# Mutating a nanobody against a globin

The target is a globin from Thioalkalivibrio versutus.

Target sequence: MTPPNVESSYRRCCADASFLARFRLALRAADGQVSGIFDPLSARQQEVMLDASIRAALDFSSGDPQGASRVSEMIHVHGRQGRVPVPPALYPVWLESLIQAVRETDPHWSDALERRWRAQLMPAVDMFVELYLSA

Starting nanobody (numbered sequentially along the chain): EVQLVESGGGVVQPGGSLRLSCAASGSISIILFMAWYRQAPGKQRELVALIIGDSPRQSADSVKGRFTISRVNAKDTVYLQMNSLRPEDTALYYCYMYVKVGDDYGKYWGQGTLVTVSS

Structure prediction before any mutation:
């Protein structure tokens, strides 16, 4: 009787050297607007930024004050008035691309684990979408 | 079940002040963010101010410098201090909270509290 654990899944995924590359490539393939945001960055820089986004979203949903601070800063940067605006439609794409990468790299993948990942990522996704015009 | 109860609305003259409060009840593990929205007659609901975690953020441009959102640590209560009120601030003011309840998440709205600014 052990509920699926996203933190353990994230650690397993990060132990796979291909995890962040799979996430990056899935995201870029899924939507052409991603290229405009990412093209100034090296592949390694993109992967570092994407990993930071996962960590921030998970920390936020667990109530971590550092996670809340990071997400708030990201809303400021990526809102409509921000330095690097990210259209709201891209956040569901971010989510689905991440889920695909986890599915491909976590040997303990299950439907129940996928539901937990989605539940824990959704507060950040909702907030970025809901607050885009107000940032 | 989580419920939000607003209070503090009323009638005030231009230039006046009001303090809205919103108290959450129910079994809340964590409040992820809290906000005040408002809706004037014939207009869409708009975000006025928010707190992400413990950090106050952003007022709408039209209320910048006049409205301040805050929370008291260890309480599930959020406040909106409204100063230098103008007739165009007349609206129903809604409390919003995004919360964690156990392992689940939920979004909750209050019923609204009316603020009328008239001479």
């Amino acid at each position: 009787m052990t509920p699926p654990n996203v933190e353990s899944s994230y650690r397993r995924c990060c132990a796979d050297a291909s995890f962040l590359a799979r996430f990056r490539l899935a995201l870029r393939a899924a939507d052409g607007q991603v290229s405009g945001i990412f093209d100034p960055l090296s592949a390694r820089q993109q992967e570092v930024m994407l990993d930071a986004s996962i960590r921030a979203a998970l920390d936020f949903s667990s109530g971590d004050p550092q996670g809340a601070s990071r997400v708030s800063e990201m809303i400021h940067v990526h809102g409509r008035q921000g330095r690097v605006p990210v259209p709201p439609a891209l956040y569901p794409v971010w989510l689905e691309s991440l889920i695909q990468a986890v599915r491909e790299t976590d040997p303990h993948w299950s439907d129940a684990l996928e539901r937990r990942w989605r539940a824990q990522l959704m507060p950040a996704v909702d907030m970025f979408v809901e607050l885009y015009l107000s940032a | 079940e989580v419920q939000l109860v607003e209070s503090g609305g009323g009638v005030v003259q231009p230039g006046g002040s009001l303090r809205l409060s919103c108290a959450a009840s129910g079994s809340i593990s964590i409040i992820l963010f809290m906000a005040w929205y408002r809706q004037a007659p014939g207009k869409q609901r708009e975000l006025v101010a928010l707190i992400i975690g413990d950090s106050p953020r952003q007022s709408a441009d039209s209320v910048k410098g006049r409205f301040t959102i805050s929370r008291v640590n260890a309480k599930d209560t959020v406040y909106l201090q409204m100063n230098s009120l103008r007739p165009e601030d007349t609206a129903l003011y809604y409390c919003y909270m995004y919360v964690k309840v156990g392992d689940d998440y939920g979004k909750y709205w209050g019923q609204g509290t009316l603020v009328t600014v008239s001479s």

Every structure here is computed, and each effect comes from comparing modelled interfaces rather than from measurement.

## Step 1: Y98S and Y105S

What happens when two tyrosines in the binder's CDR3 become serines?

Prediction: The variant underperforms the starting design in silico, so that design remains the baseline. Y98 lies against target P123 and D126 and hydrogen bonds to D126, whereas S98 only grazes P123. Y105 covers target S61, A119 and P123 and bonds to the S61 backbone, but S105 retains only P123. Serine is probably too short to span this surface.

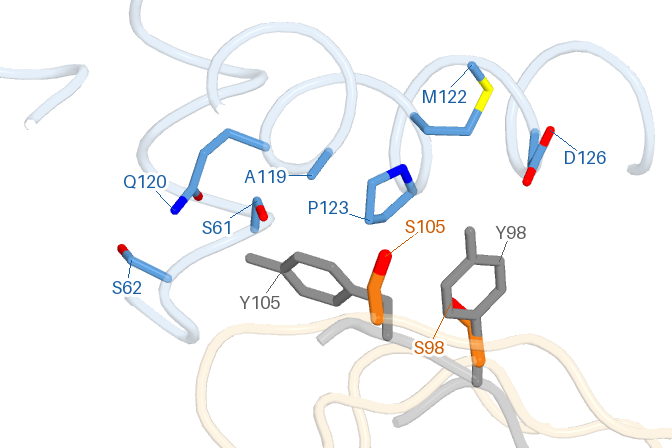
Y98S and Y105S near target S61, P123 and D126, with old side chains gray, new ones orange and target residues blue. Throughout, dashed lines are the polar contacts of just the one model drawn; the text goes by what most predictions agree on, which may be fewer bonds.

## Step 2: D103S

Can serine replace this CDR3 aspartate?

Prediction: The mutation is predicted to be deleterious. Both residues form a backbone hydrogen bond with target R116, so the contacts do not explain the loss. A negative charge near that arginine may help.

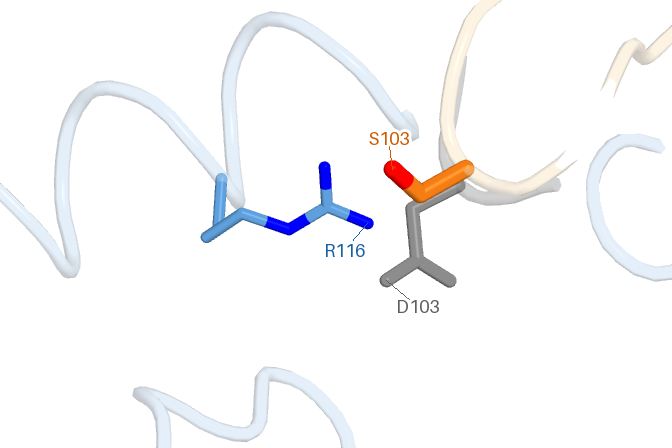
D103S beside target R116.

## Step 3: G53R

How does arginine fare in place of a CDR2 glycine?

Prediction: Predicted affinity is much lower. G53 just brushes target A68, and with arginine there the complex cannot be modelled reliably. The site may lack room, or the loop may need glycine's flexibility.

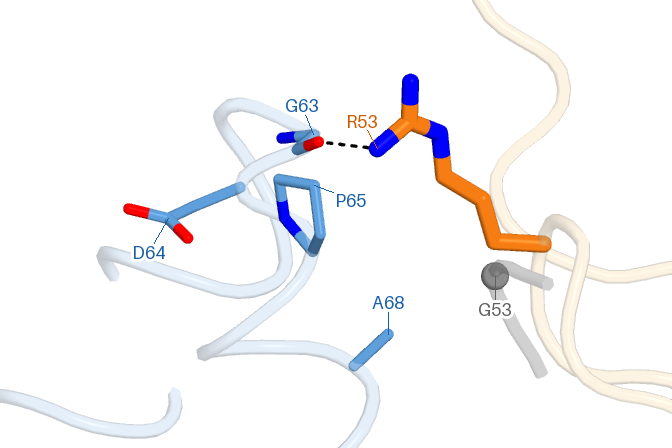
G53R near target D64, P65 and A68.

## Step 4: P56Y and Q58F

What do two aromatic rings do in CDR2?

Prediction: The pair outperforms the baseline in silico and is carried forward. P56 has no consistent contact and Q58 only skims target H76, whereas Y56 rests on target S72 and F58 on target L131. The rings plausibly bury more surface, though neither can take the credit alone. Binder Y37 also replaces Y96 as the hydrogen bond partner of target E130.

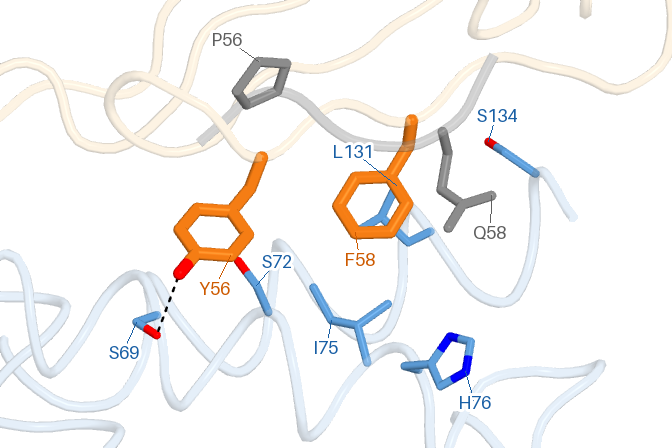
P56Y and Q58F near target S72, I75, H76 and L131.

## Step 5: I30T and Y98Q

How do polar replacements in CDR1 and CDR3 affect the new baseline?

Prediction: Together they are predicted to destabilize the complex severely. I30 sits against target G63, which T30 hardly reaches. Q98 makes only glancing contacts and lacks the tyrosine's hydrogen bond to target D126. Binder D104 also loses a salt bridge with target R116. Looser packing at either mutated site could be responsible.

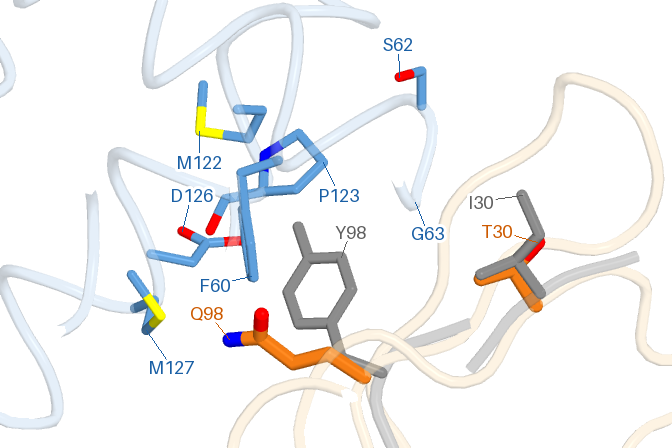
I30T and Y98Q near target G63, P123 and D126.

## Step 6: I30Y and L32V

What if one CDR1 side chain grows while another shrinks?

Prediction: Predicted affinity is lower. Y30 extends beyond target G63 to hydrogen bond with the backbone of S61, S62 and G63. However, V32 keeps only target F60 out of the leucine's F60, S61 and P123, and binder Y37 loses its bond to target E130. These losses may outweigh the new bonds.

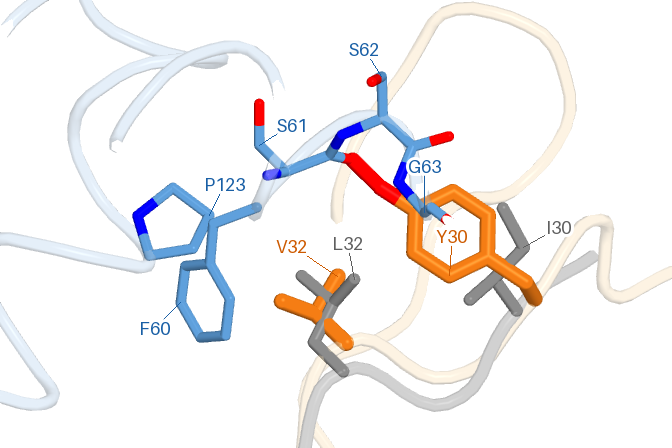
I30Y and L32V near target F60, S61, G63 and P123.

## Step 7: Y56E and Y105E

Can glutamates stand in for tyrosines in CDR2 and CDR3?

Prediction: This variant underperforms the baseline in silico. E56 still contacts target S72. E105 gains a salt bridge with target R116 and stays against A119, but gives up S61, Q120 and P123. Binder Y98 also loses its bond to target D126. One new charge pair seems a poor exchange for broad ring contact.

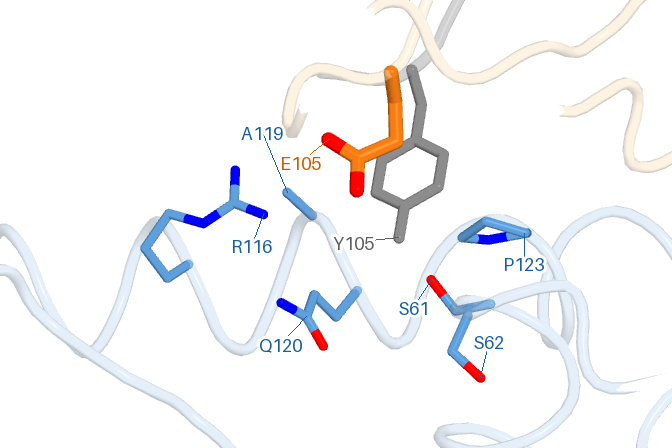
Y105E near target S61, R116, A119 and P123.

## Step 8: F33Y and Y105D

What follows from adding a hydroxyl in CDR1 and an aspartate in CDR3?

Prediction: The combination is predicted to be strongly deleterious. Y33 keeps the phenylalanine's contact with target M127 but not with F60. The short D105 scarcely reaches target A119 and P123 and has no bond to S61. Binder D103 and D104 both lose target R116, suggesting a disturbed CDR3, although this step cannot separate the two mutations.

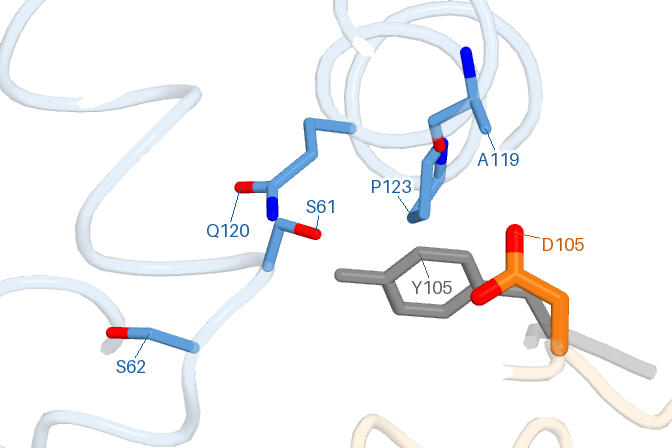
Y105D near target S61, A119 and P123.

## Step 9: Y105R

Does a long, positive side chain suit position 105?

Prediction: Arginine is predicted to destabilize the complex greatly. It keeps the bond to the target's S61 backbone, adds another to S61 and still contacts Q120, but leaves A119 and P123. Binder D103 and D104 again lose target R116. Hydrogen bonds apparently cannot replace the ring's packing, and a positive charge near R116 may add to the cost.

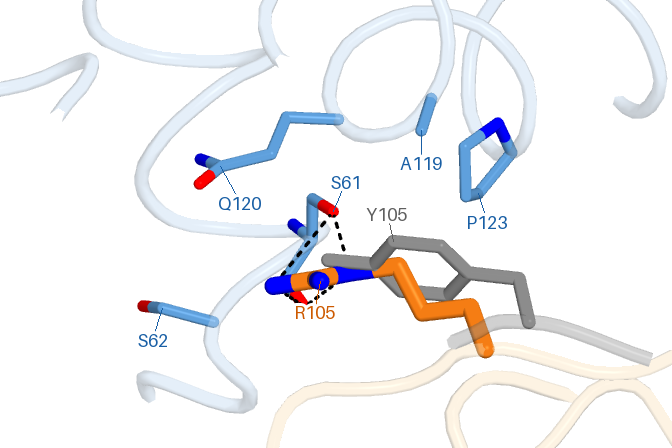
Y105R near target S61, A119, Q120 and P123.

## Step 10: F58S and Y98D

How do small polar residues fare in place of rings in CDR2 and CDR3?

Prediction: The variant underperforms by a wide margin in silico. No dependable binding arrangement emerges, so its contacts are unknown. The mutations remove the rings that meet target L131 and P123, and D98 could repel target D126.

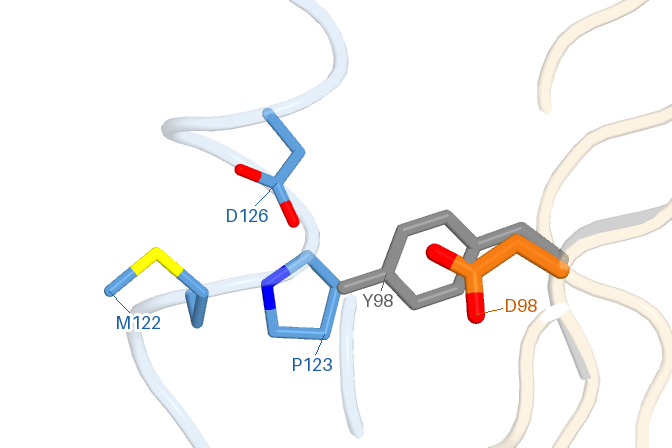
Y98D, placed on the baseline's pose, near target P123 and D126.

## Step 11: Y98R

What does arginine do at position 98 of CDR3?

Prediction: Predicted affinity is far lower. R98 still contacts target P123 and trades the tyrosine's hydrogen bond to D126 for a salt bridge, while framework L47 loses target S134. These contacts hardly explain so large a drop. A flat, rigid ring may fit here better than a flexible chain.

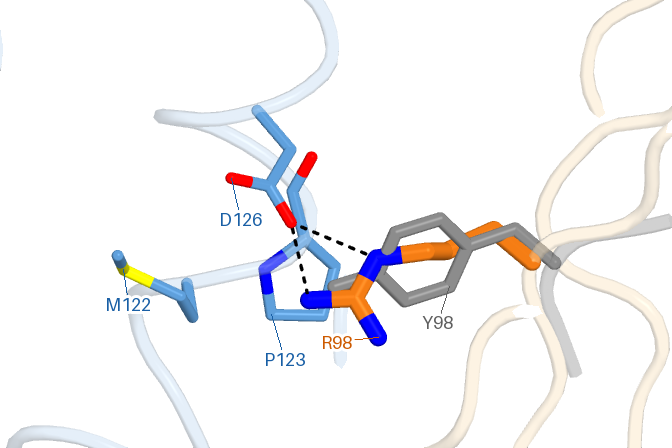
Y98R near target P123 and D126.

## Step 12: L32F

What if this CDR1 leucine becomes phenylalanine?

Prediction: The mutation is predicted to be highly deleterious. F32 meets the same target residues as leucine: F60, S61 and P123. Elsewhere, binder F33 loses target F60, L47 loses target S134, and D103 loses its bond to target R116. The larger ring may nudge the whole binder out of position.

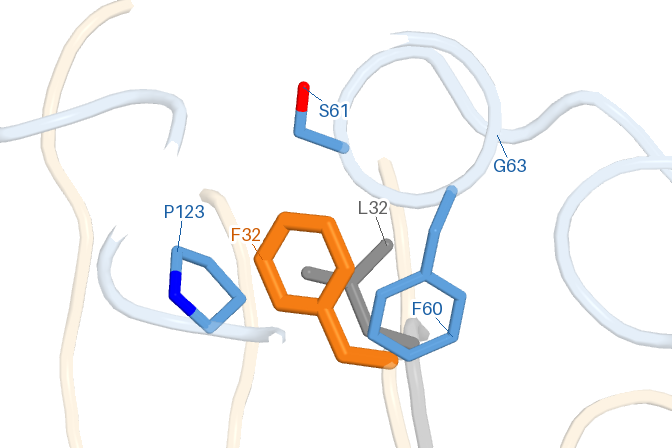
L32F near target F60, S61 and P123.

## Step 13: F33I and K107Y

What comes of removing a ring from CDR1 and adding one to CDR3?

Prediction: The pair is predicted to destabilize the complex sharply, and no trustworthy pose results. In the baseline, F33 lies against target F60 and M127, and K107 forms a salt bridge with target D126. Isoleucine changes the shape and tyrosine removes the charge, so either could be at fault.

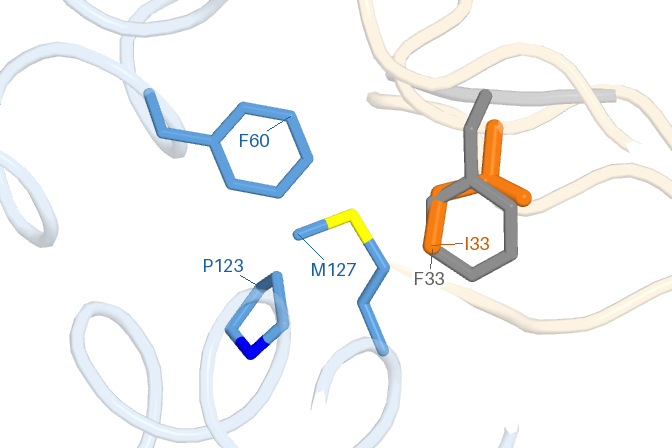
F33I, placed on the baseline's pose, near target F60 and M127.

## Step 14: Y105H

How does a smaller ring perform at position 105?

Prediction: Histidine underperforms tyrosine in silico. It preserves the backbone bond to target S61 and contact with S61 and P123, but misses A119 and Q120. This partial imitation may explain why it costs less than arginine.

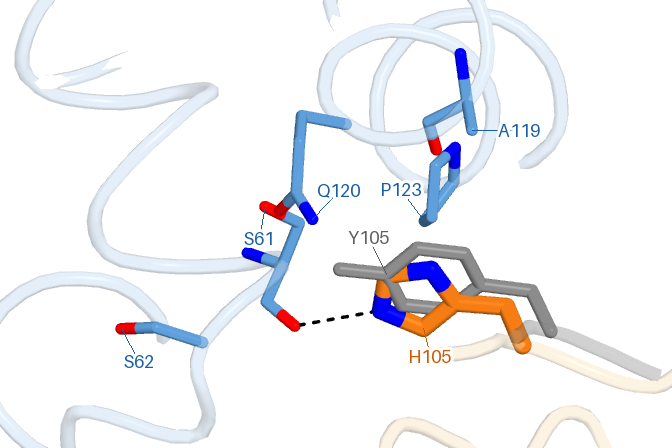
Y105H near target S61, A119, Q120 and P123.

## Step 15: L32S

Can position 32 in CDR1 take a small polar residue?

Prediction: With serine, predicted affinity is much lower and the binder's placement becomes uncertain. Leucine's hydrophobic contact with target F60 and P123 is probably essential. Since phenylalanine also fares badly, size seems to matter as well as hydrophobicity.

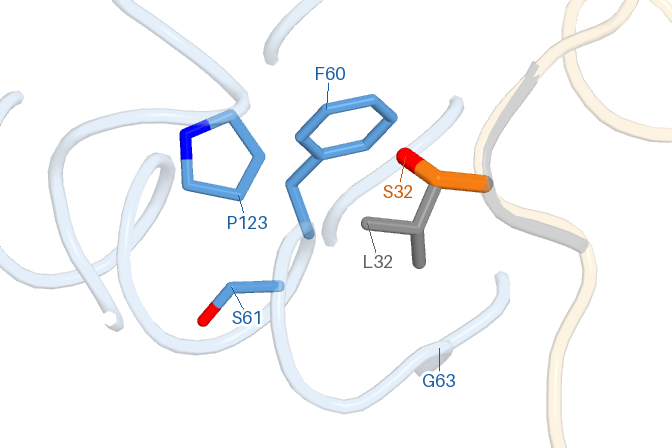
L32S, placed on the baseline's pose, near target F60, S61 and P123.

## Step 16: D103H and K107Y

What happens when two charged CDR3 residues become aromatic?

Prediction: The change is predicted to be strongly deleterious, and the modelled pose is unreliable. It replaces the aspartate beside target R116 and the lysine paired with target D126. Both variants carrying K107Y suffer heavily, which casts suspicion on it without isolating it.

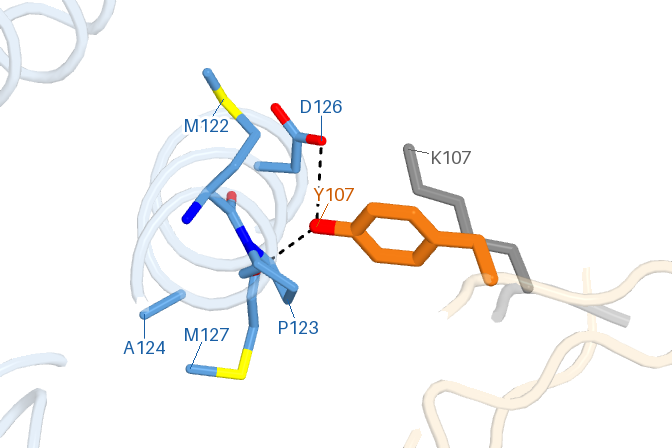
K107Y near target P123, D126 and M127.

## Step 17: F58V and Y105W

What about a smaller side chain in CDR2 with a larger ring in CDR3?

Prediction: The variant heavily underperforms in silico, with no clear docking position. Valine may fall short of target L131, which F58 covers, or tryptophan may crowd the tyrosine's site between target S61 and P123.

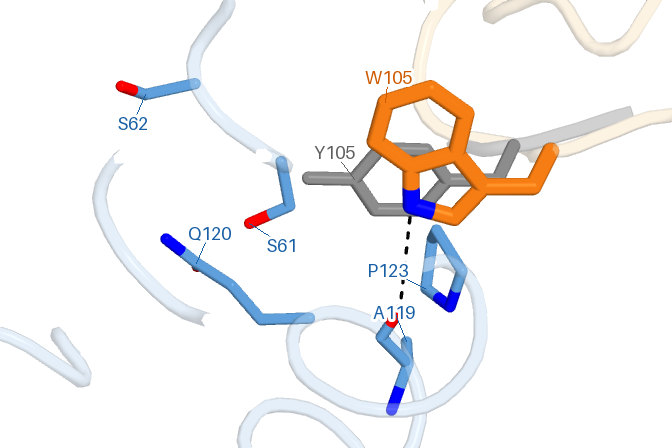
Y105W near target S61, A119 and P123.

## Step 18: F33Y

What does the extra hydroxyl in CDR1 do on its own?

Prediction: The mutation is predicted to be beneficial and joins the baseline. Y33 stays against target M127, loses F60 and shows no new hydrogen bond, so the contacts leave the gain unexplained. The result points to Y105D as the likely cause of the loss in step 8.

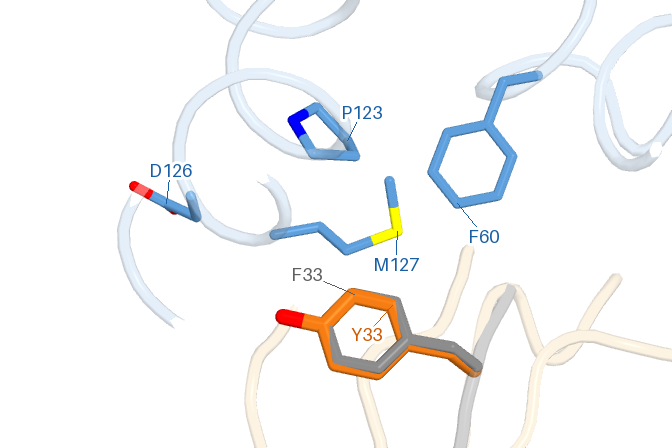
F33Y near target F60, D126 and M127.

## The best design

The best design carries F33Y, P56Y and Q58F. It outperforms the starting nanobody in silico, and its interface is modelled with confidence.

Final sequence: EVQLVESGGGVVQPGGSLRLSCAASGSISIILYMAWYRQAPGKQRELVALIIGDSYRFSADSVKGRFTISRVNAKDTVYLQMNSLRPEDTALYYCYMYVKVGDDYGKYWGQGTLVTVSS

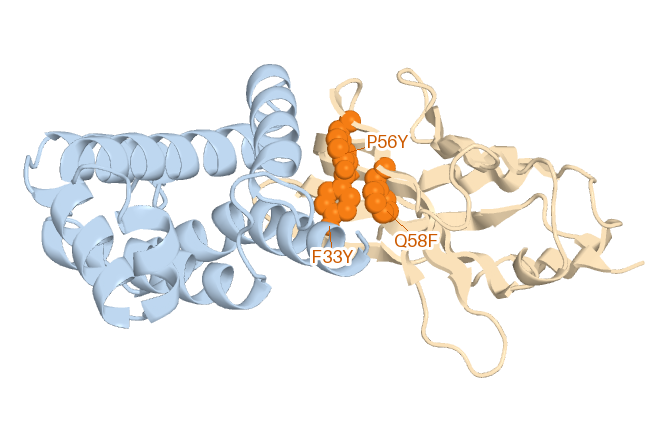
The final complex, with the target pale blue, the binder pale orange and side chains that differ from the start as orange spheres.

## What this target wants from a binder

The predictions favor aromatic rings laid across the target's helices. In CDR3, Y98 covers target P123 and bonds to D126, while Y105 spans target S61, A119, Q120 and P123. Every variant replacing either tyrosine underperforms. In the final CDR2, Y56 meets target S72, I75, H76 and L131, and F58 meets target L131, S134 and A135.

In CDR1, the models prefer a medium hydrophobic side chain, leucine, at position 32 against target F60, and tyrosine at position 33 against target M127. Charges appear useful where binder D103 and D104 approach target R116 and binder K107 pairs with target D126, although only D103 is tested alone.

The predictions argue against arginine in place of G53, against either serine or phenylalanine at position 32, and against trading a well-seated tyrosine for a charged side chain, even when that creates a salt bridge.